A nanobody against a Mesorhizobium DUF1287 protein

The surface we are looking at is made mostly of loops, with acidic and basic side chains lying beside a patch of phenylalanine, valine and proline. It belongs to a DUF1287 domain-containing protein from an unclassified Mesorhizobium, and our sequence may be just one domain of it. The binder is a nanobody of 114 residues.

The target: MRTSTTAGCPISPCSSNGGGASLAVSDDPADYQPGDLVTQMLPGNLTHIAIVSTNRSTEAPERPLVIHNIGRGAREEDTLFVFRRTGHFRFAPA

The starting nanobody: QVQLVESGGGLVQAEGSLRLSCLVSGDIEDWNIIGWYRQAPGKQREFVARIYSKGNTYYADSVRGRFTISKDNSKKTLYLQMGSLQPEDTAVYYCRLRSYYDYWGQGTQVTVSS

Predicted starting complex, target first:
Amino acid sequence: MRTSTTAGCPISPCSSNGGGASLAVSDDPADYQPGDLVTQMLPGNLTHIAIVSTNRSTEAPERPLVIHNIGRGAREEDTLFVFRRTGHFRFAPA
Amino acid sequence: QVQLVESGGGLVQAEGSLRLSCLVSGDIEDWNIIGWYRQAPGKQREFVARIYSKGNTYYADSVRGRFTISKDNSKKTLYLQMGSLQPEDTAVYYCRLRSYYDYWGQGTQVTVSS
């Protein structure tokens, strides 16, 4: 079993009292907005957190890119629908 | 091992119709994104249509209203119904499955004569 290594937050969702909401894990790219958090299962049963970007895929503009760190620093990639999504969370404006 | 096999291409007169099929074989755990691309002689491969696992669809502007993508999960088959075909639609049409690995079929030729 692999776990997150040196950087990154535990995969627990934020408390409901923190201004965030747990949303359905949608298969529709239109349901994801910039700033949303998504948890995903990478190959090898590794769970990661990604942030939905303001930038969109040039190949498929309906998909936002995600920003994540899988051990090689922050990357912005078109992987929202490549890895299995396990959670979706949105934080209210301050 | 995953394989994509396109069929249904051929020669058709302008304003005609064709239906393309793409049979997906092998062990696939996730059909999140599957679609059609095409490549005309001397041009870059371009997006035609894609369908997500929920069934929502997206089309290139050049084919919207004329082409319909659909799938039958029980038969592991993707379809492209092409109507109002024009000579500009002449191309090799490819099926693509985007999962952890990126899978492409070998293509099927569609030729639209004027």

Residues are numbered sequentially along each chain, with no antibody scheme. All the structures and effects here come from a prediction model, and real binding may differ. A script chooses the substitutions, and we compare each variant with the baseline, the best design so far, beginning with the starting nanobody.

1. We begin in the binder's CDR2 with Asn56 to Gly, and predicted binding is unchanged. The asparagine only grazes the target's Asp27, Asp28 and Pro29, and glycine makes no lasting contact. This side chain seems to contribute little, and the baseline stays.

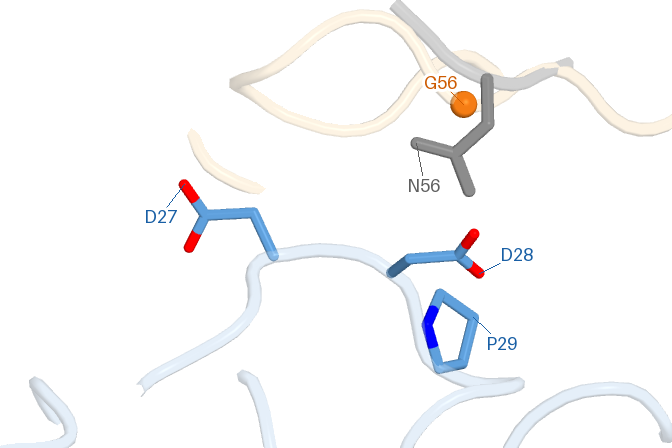
Asn56 to Gly beside target Asp27, Asp28 and Pro29, with the old side chain gray, the new one orange and target residues blue. Each close-up shows one of several predicted models, with close polar atoms joined by dashes; a bond that most other predictions lack is treated as absent in the text.

2. Asn56 to Phe also leaves predicted binding unchanged. The ring rests against the target's Asp27 and Asp28, and binder Asn32 and Arg98 pick up target Val82, while binder Ile33 loses target Arg63. Carboxylates are poor partners for a nonpolar ring, which may be why the extra contact brings no benefit. We keep asparagine.

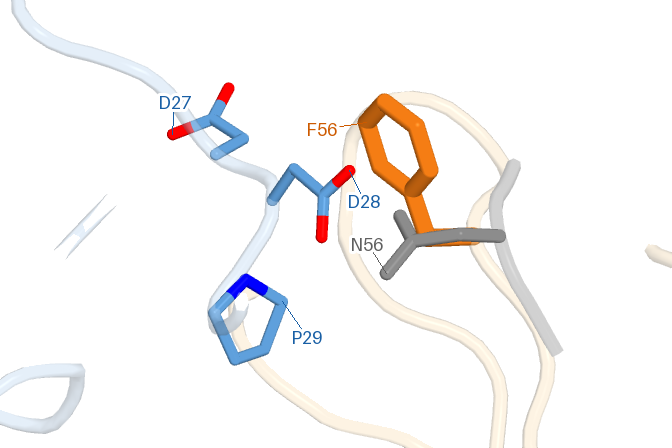
Asn56 to Phe, with target Asp27, Asp28 and Pro29.

3. With Tyr52 to Ser, still in CDR2, predicted binding is greatly reduced. The tyrosine lies against the target's Pro29, Glu62, Arg63 and Phe81, and hydrogen bonds to Glu62 and Arg63. With serine, the model cannot place the binder reliably. Serine keeps a hydroxyl, but presumably lacks the reach and surface to link these parts of the target. Tyrosine stays.

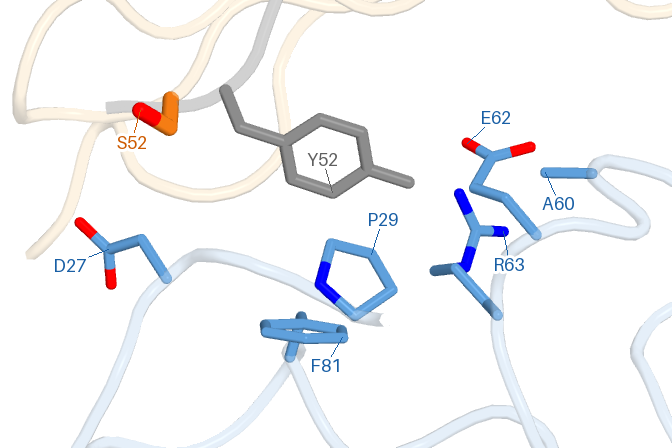
Tyr52 to Ser, with target Pro29, Glu62, Arg63 and Phe81.

4. Next come Ile33 to Glu in CDR1 and Arg50 to Met in CDR2, and together they sharply reduce predicted binding. In the baseline, Ile33 touches the target's Arg63 and Phe81. Arg50 forms a salt bridge with target Glu62, hydrogen bonds to the backbone of Glu59 and touches Ala60, though it also sits near the positive Arg63. The variant has no dependable bound arrangement. Putting charge at a nonpolar contact or removing the salt bridge could each be responsible, and we keep neither substitution.

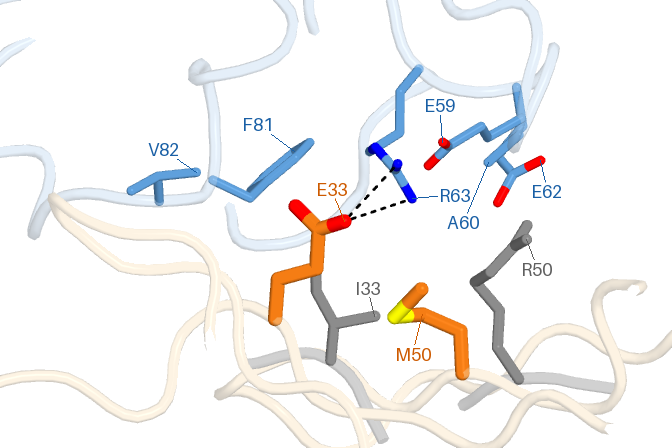
Ile33 to Glu and Arg50 to Met, with target Glu59, Ala60, Glu62, Arg63 and Phe81.

5. Over in CDR3, Tyr100 to His leaves predicted binding unchanged. Tyrosine covers the target's Pro43 and Phe83, whereas the smaller histidine holds only Pro43. Elsewhere, binder Lys54 gains a salt bridge with target Asp28. Either these changes balance or both are minor, and the baseline stands.

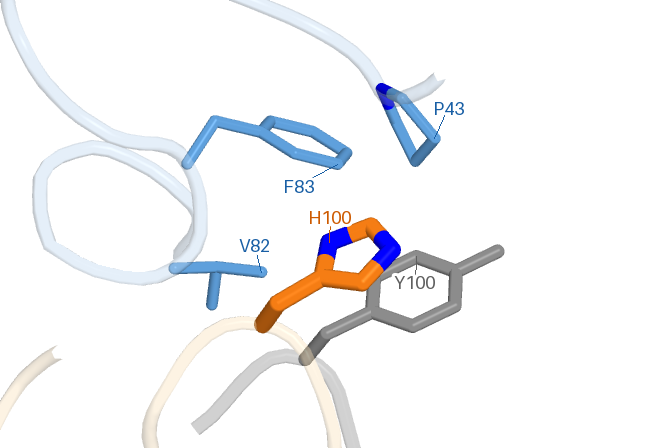
Tyr100 to His, with target Pro43, Val82 and Phe83.

6. Predicted binding is again unchanged for Tyr100 to Arg. Arginine also keeps the target's Pro43 and gives up Phe83, this time with nothing gained elsewhere. That suggests this position's contact with Phe83 is dispensable. We retain the tyrosine.

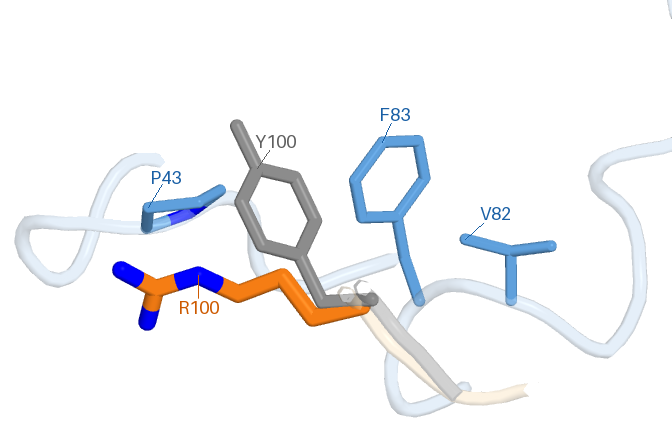
Tyr100 to Arg, with target Pro43, Val82 and Phe83.

7. Back in CDR2, Tyr52 to Lys greatly reduces predicted binding. The model finds no trustworthy placement for the binder. Lysine could in principle pair with the target's Glu62, but it would bring positive charge near Arg63 and offers no flat face to Pro29 and Phe81. Length alone apparently cannot replace tyrosine, so the variant is dropped.

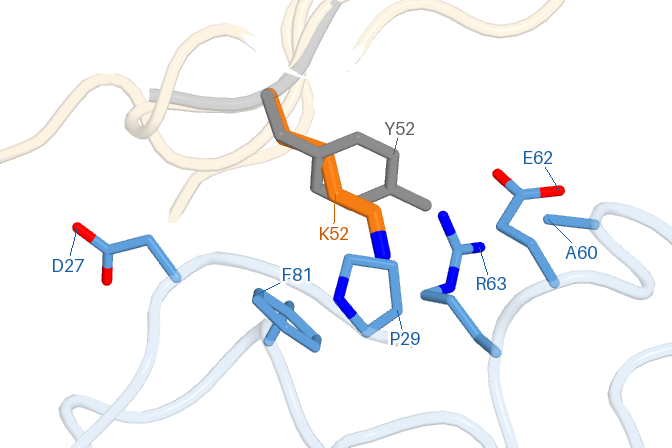
Tyr52 to Lys, laid onto the earlier design's pose, with target Pro29, Glu62, Arg63 and Phe81.

8. Ile33 to Leu, in CDR1, improves predicted binding. Leucine keeps the contacts with the target's Arg63 and Phe81 and also reaches Val82. It branches farther from the backbone than isoleucine, which may fit this patch better. Meanwhile binder Lys54 meets target Asp28 and binder Arg98 meets Val82, though Ser53 loses its hydrogen bond to target Asp27 and Arg98 its salt bridge to target Glu59. Leu33 joins the baseline.

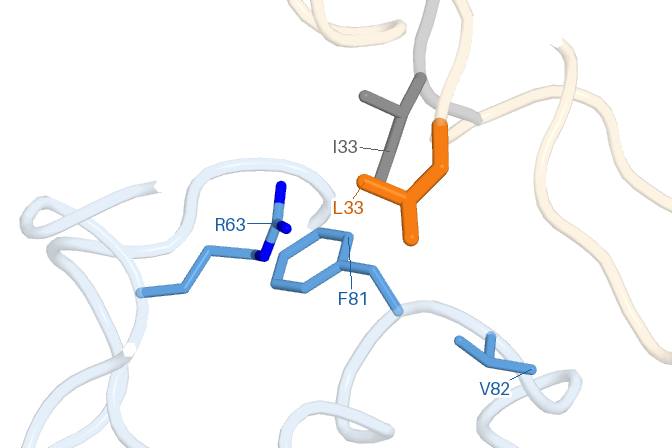
Ile33 to Leu, with target Arg63, Phe81 and Val82.

9. Nearby in CDR1, Asp30 to Tyr leaves predicted binding unchanged. The aspartate just brushes the target's Arg84, while tyrosine lies along Val82, Phe83 and Arg84 and hydrogen bonds to Arg85. That looks like a good chemical match, so the contacts do not explain the lack of gain. The baseline keeps Asp30.

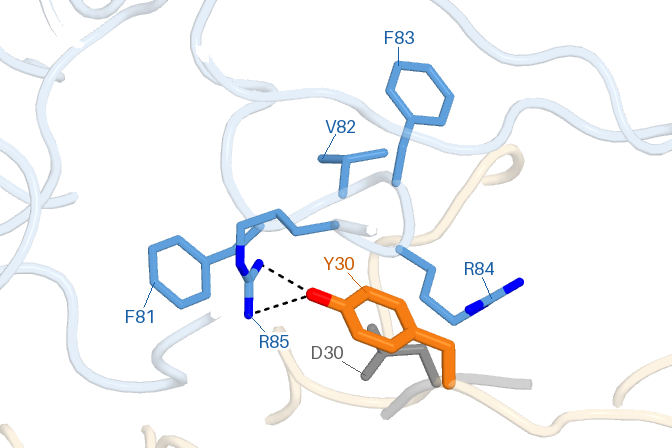
Asp30 to Tyr, with target Val82, Phe83, Arg84 and Arg85.

10. Combining Arg50 to Leu in CDR2 with Ser99 to Thr in CDR3 greatly reduces predicted binding. No convincing complex emerges. Ser99 has only a glancing contact with the target's Val82, whereas leucine cannot reproduce Arg50's salt bridge to target Glu62 or its hydrogen bond to the Glu59 backbone. Losing the arginine is the likelier cause, as it also happens in variant 4, but it is never tested alone. Both substitutions are discarded.

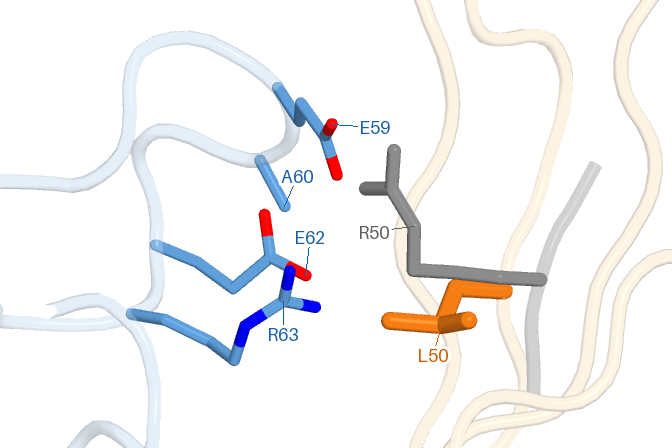
Arg50 to Leu, with target Glu59, Ala60, Glu62 and Arg63.

11. When we reverse a CDR3 charge with Arg98 to Glu, predicted binding is reduced. Arginine forms a salt bridge and a backbone hydrogen bond with the target's Asp78 and touches Val82, while sitting near the like-charged Arg63. Glutamate pairs with Arg63, but gives up Asp78 and lands near the negative Glu59. Binder Leu33 also loses Arg63 and Val82. An acid probably sits poorly among these acidic neighbors, and Arg98 stays.

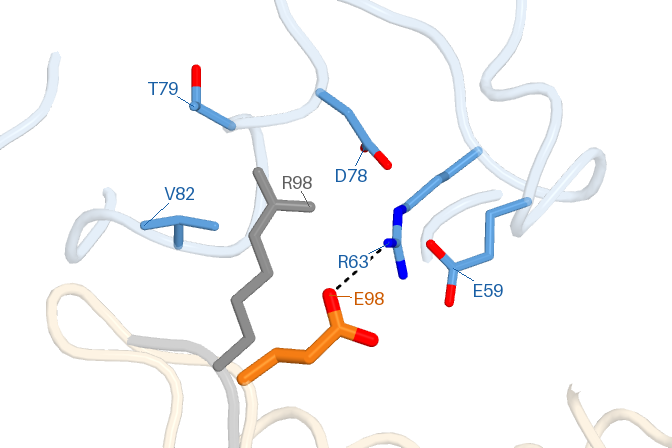
Arg98 to Glu, with target Glu59, Arg63, Asp78 and Val82.

12. Tyr58 to Asn in CDR2, together with Arg98 to Glu, reduces predicted binding as well. Asparagine replaces the ring's contact with the target's Glu62 by a hydrogen bond. Glu98 again lies near target Glu59, now without the bridge to Arg63. Binder Glu29 reaches target Pro43 and Gly44, and Asp30 pairs with target Arg84, but Leu33 loses Arg63. Since Glu98 is unfavorable alone, we learn little about Asn58, and we keep neither.

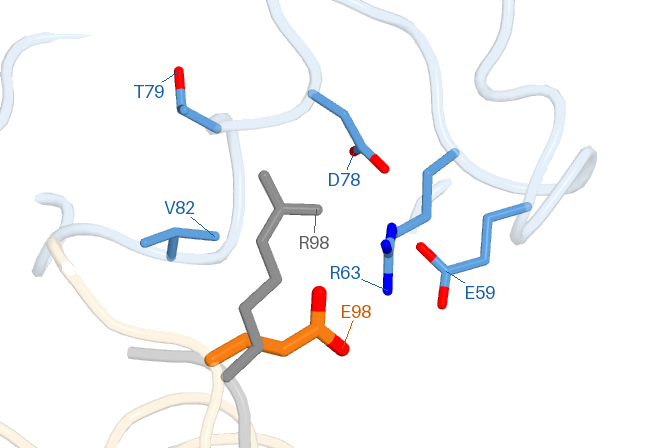
Arg98 to Glu in the double variant, with target Glu59, Arg63, Asp78 and Val82.

13. For Tyr58 to Arg on its own, predicted binding is improved. Like tyrosine, arginine lies against the target's Glu62. A positive charge plausibly suits this acidic spot, although no salt bridge appears. Binder Asp30 and Asn56 settle against target Arg84 and Asp28 respectively, while Leu33 loses Val82 and Arg50 loses its hydrogen bond to the Glu59 backbone. The contacts do not fully account for the gain. Arg58 enters the baseline alongside Leu33.

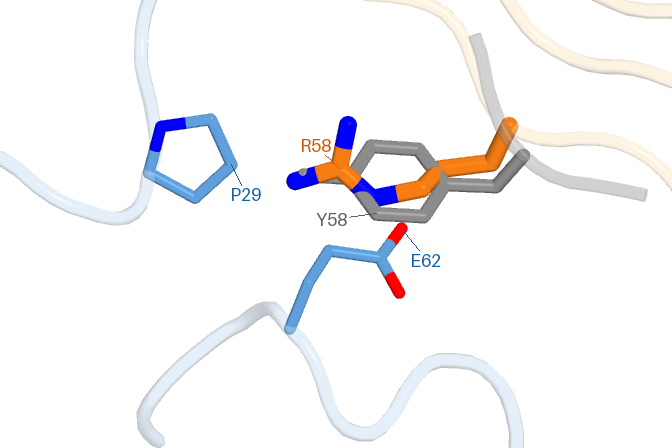
Tyr58 to Arg, with target Pro29 and Glu62.

14. In CDR1, Asn32 to Glu reduces predicted binding. Asparagine now only skims the target's Arg85, whereas glutamate forms a salt bridge with it and touches Val82, Phe83 and Arg84. Binder Lys54 also gains contacts around target Asp27. But binder Leu33 comes away from Arg63 and Phe81, and Tyr52 no longer rests against Glu62. The gains at the edge seem to cost more at the center, so we keep Asn32.

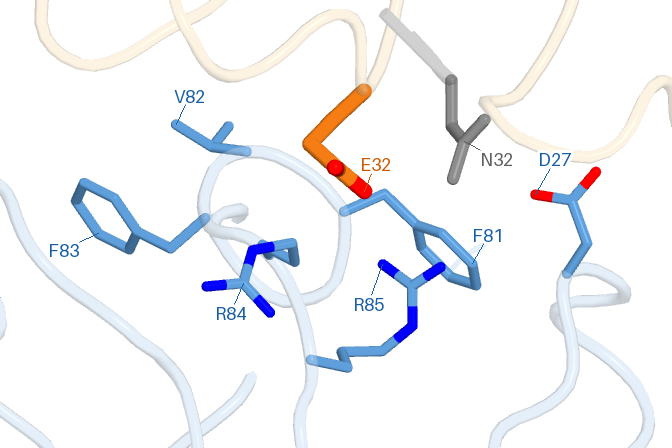
Asn32 to Glu, with target Val82, Phe83, Arg84 and Arg85.

15. Predicted binding is reduced by Tyr52 to Met in CDR2. Methionine keeps the target's Phe81 and touches Asp27, but gives up Pro29 and the hydrogen bonds to Glu62 and Arg63. The drop is less severe than with serine or lysine on the starting design, perhaps because a sizable nonpolar side chain does part of the ring's job. Tyr52 remains.

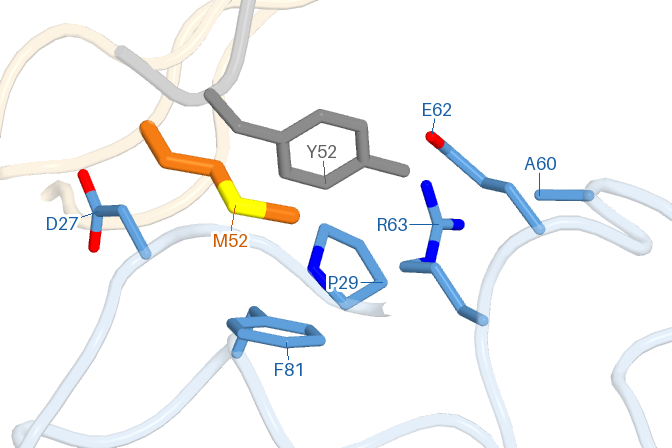
Tyr52 to Met, with target Asp27, Pro29, Glu62, Arg63 and Phe81.

16. Tyr100 to Phe, in CDR3, leaves predicted binding unchanged. The ring still covers the target's Pro43 and Phe83, so the hydroxyl appears unnecessary at this nonpolar spot. The baseline stays as it is.

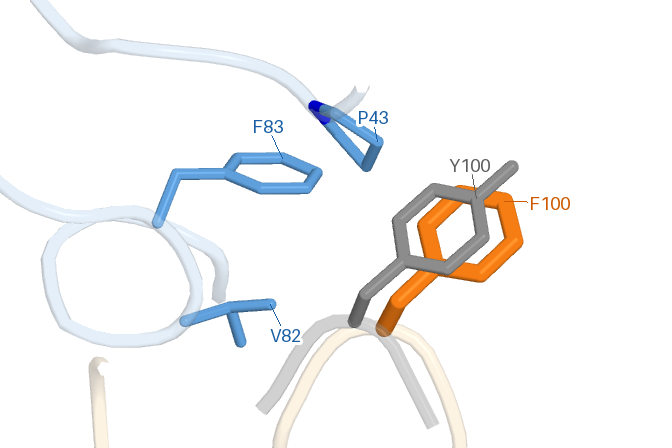
Tyr100 to Phe, with target Pro43, Val82 and Phe83.

17. With Asp30 to Tyr in CDR1 and Arg98 to Gln in CDR3, predicted binding is improved. Where aspartate touches only the target's Arg84, tyrosine spans Val82 to Arg84 and hydrogen bonds to Arg85. Glutamine gives up arginine's salt bridges to target Glu59 and Asp78 and makes only faint contact, but being neutral it avoids repelling either Arg63 or Glu59. Tyr30 alone makes no difference on an earlier baseline, and Gln98 is never tested alone, so we credit the pair and keep both.

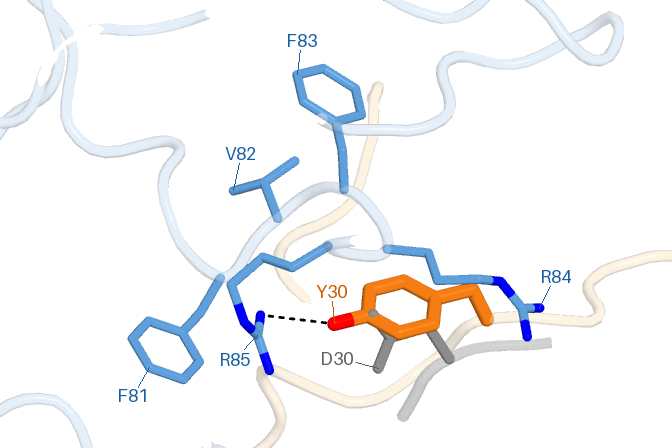
Asp30 to Tyr, with target Val82, Phe83, Arg84 and Arg85.

That gives us the best design of the run, carrying Tyr30, Leu33, Arg58 and Gln98. Its predicted binding is greatly improved over the start, and the model is moderately confident of the interface.

The final nanobody: QVQLVESGGGLVQAEGSLRLSCLVSGDIEYWNLIGWYRQAPGKQREFVARIYSKGNTRYADSVRGRFTISKDNSKKTLYLQMGSLQPEDTAVYYCRLQSYYDYWGQGTQVTVSS

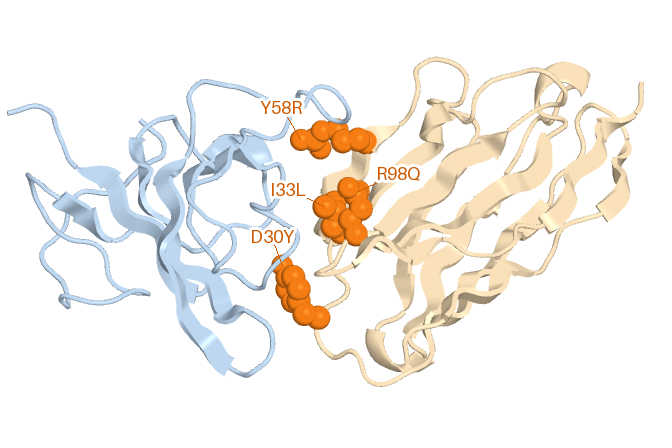
The whole final complex, with the target pale blue, the binder pale orange and the side chains that differ from the start as orange spheres.

So what does this target want? The predictions favor a center built on binder Tyr52, with its ring against target Pro29 and Phe81 and hydrogen bonds to Glu62 and Arg63, and on a nonpolar residue at binder position 33, preferably leucine, against Arg63 and Phe81. They favor positive charge facing the acidic loop: binder Arg58 and probably Arg50 at target Glu62. Binder Arg96 and framework Tyr37 engage target Glu59, though neither is varied here. Tyr30 along the target's Val82 to Arg85 is favored in combination with a neutral Gln98, while binder positions 56 and 100 tolerate quite different side chains.

The predictions argue against replacing Tyr52, against glutamate at binder positions 32 and 98, and, less certainly, against a nonpolar residue in place of Arg50. Above all, they give little reward for extra contacts at the edge when these loosen the binder's hold on the target's Glu62, Arg63 and Phe81.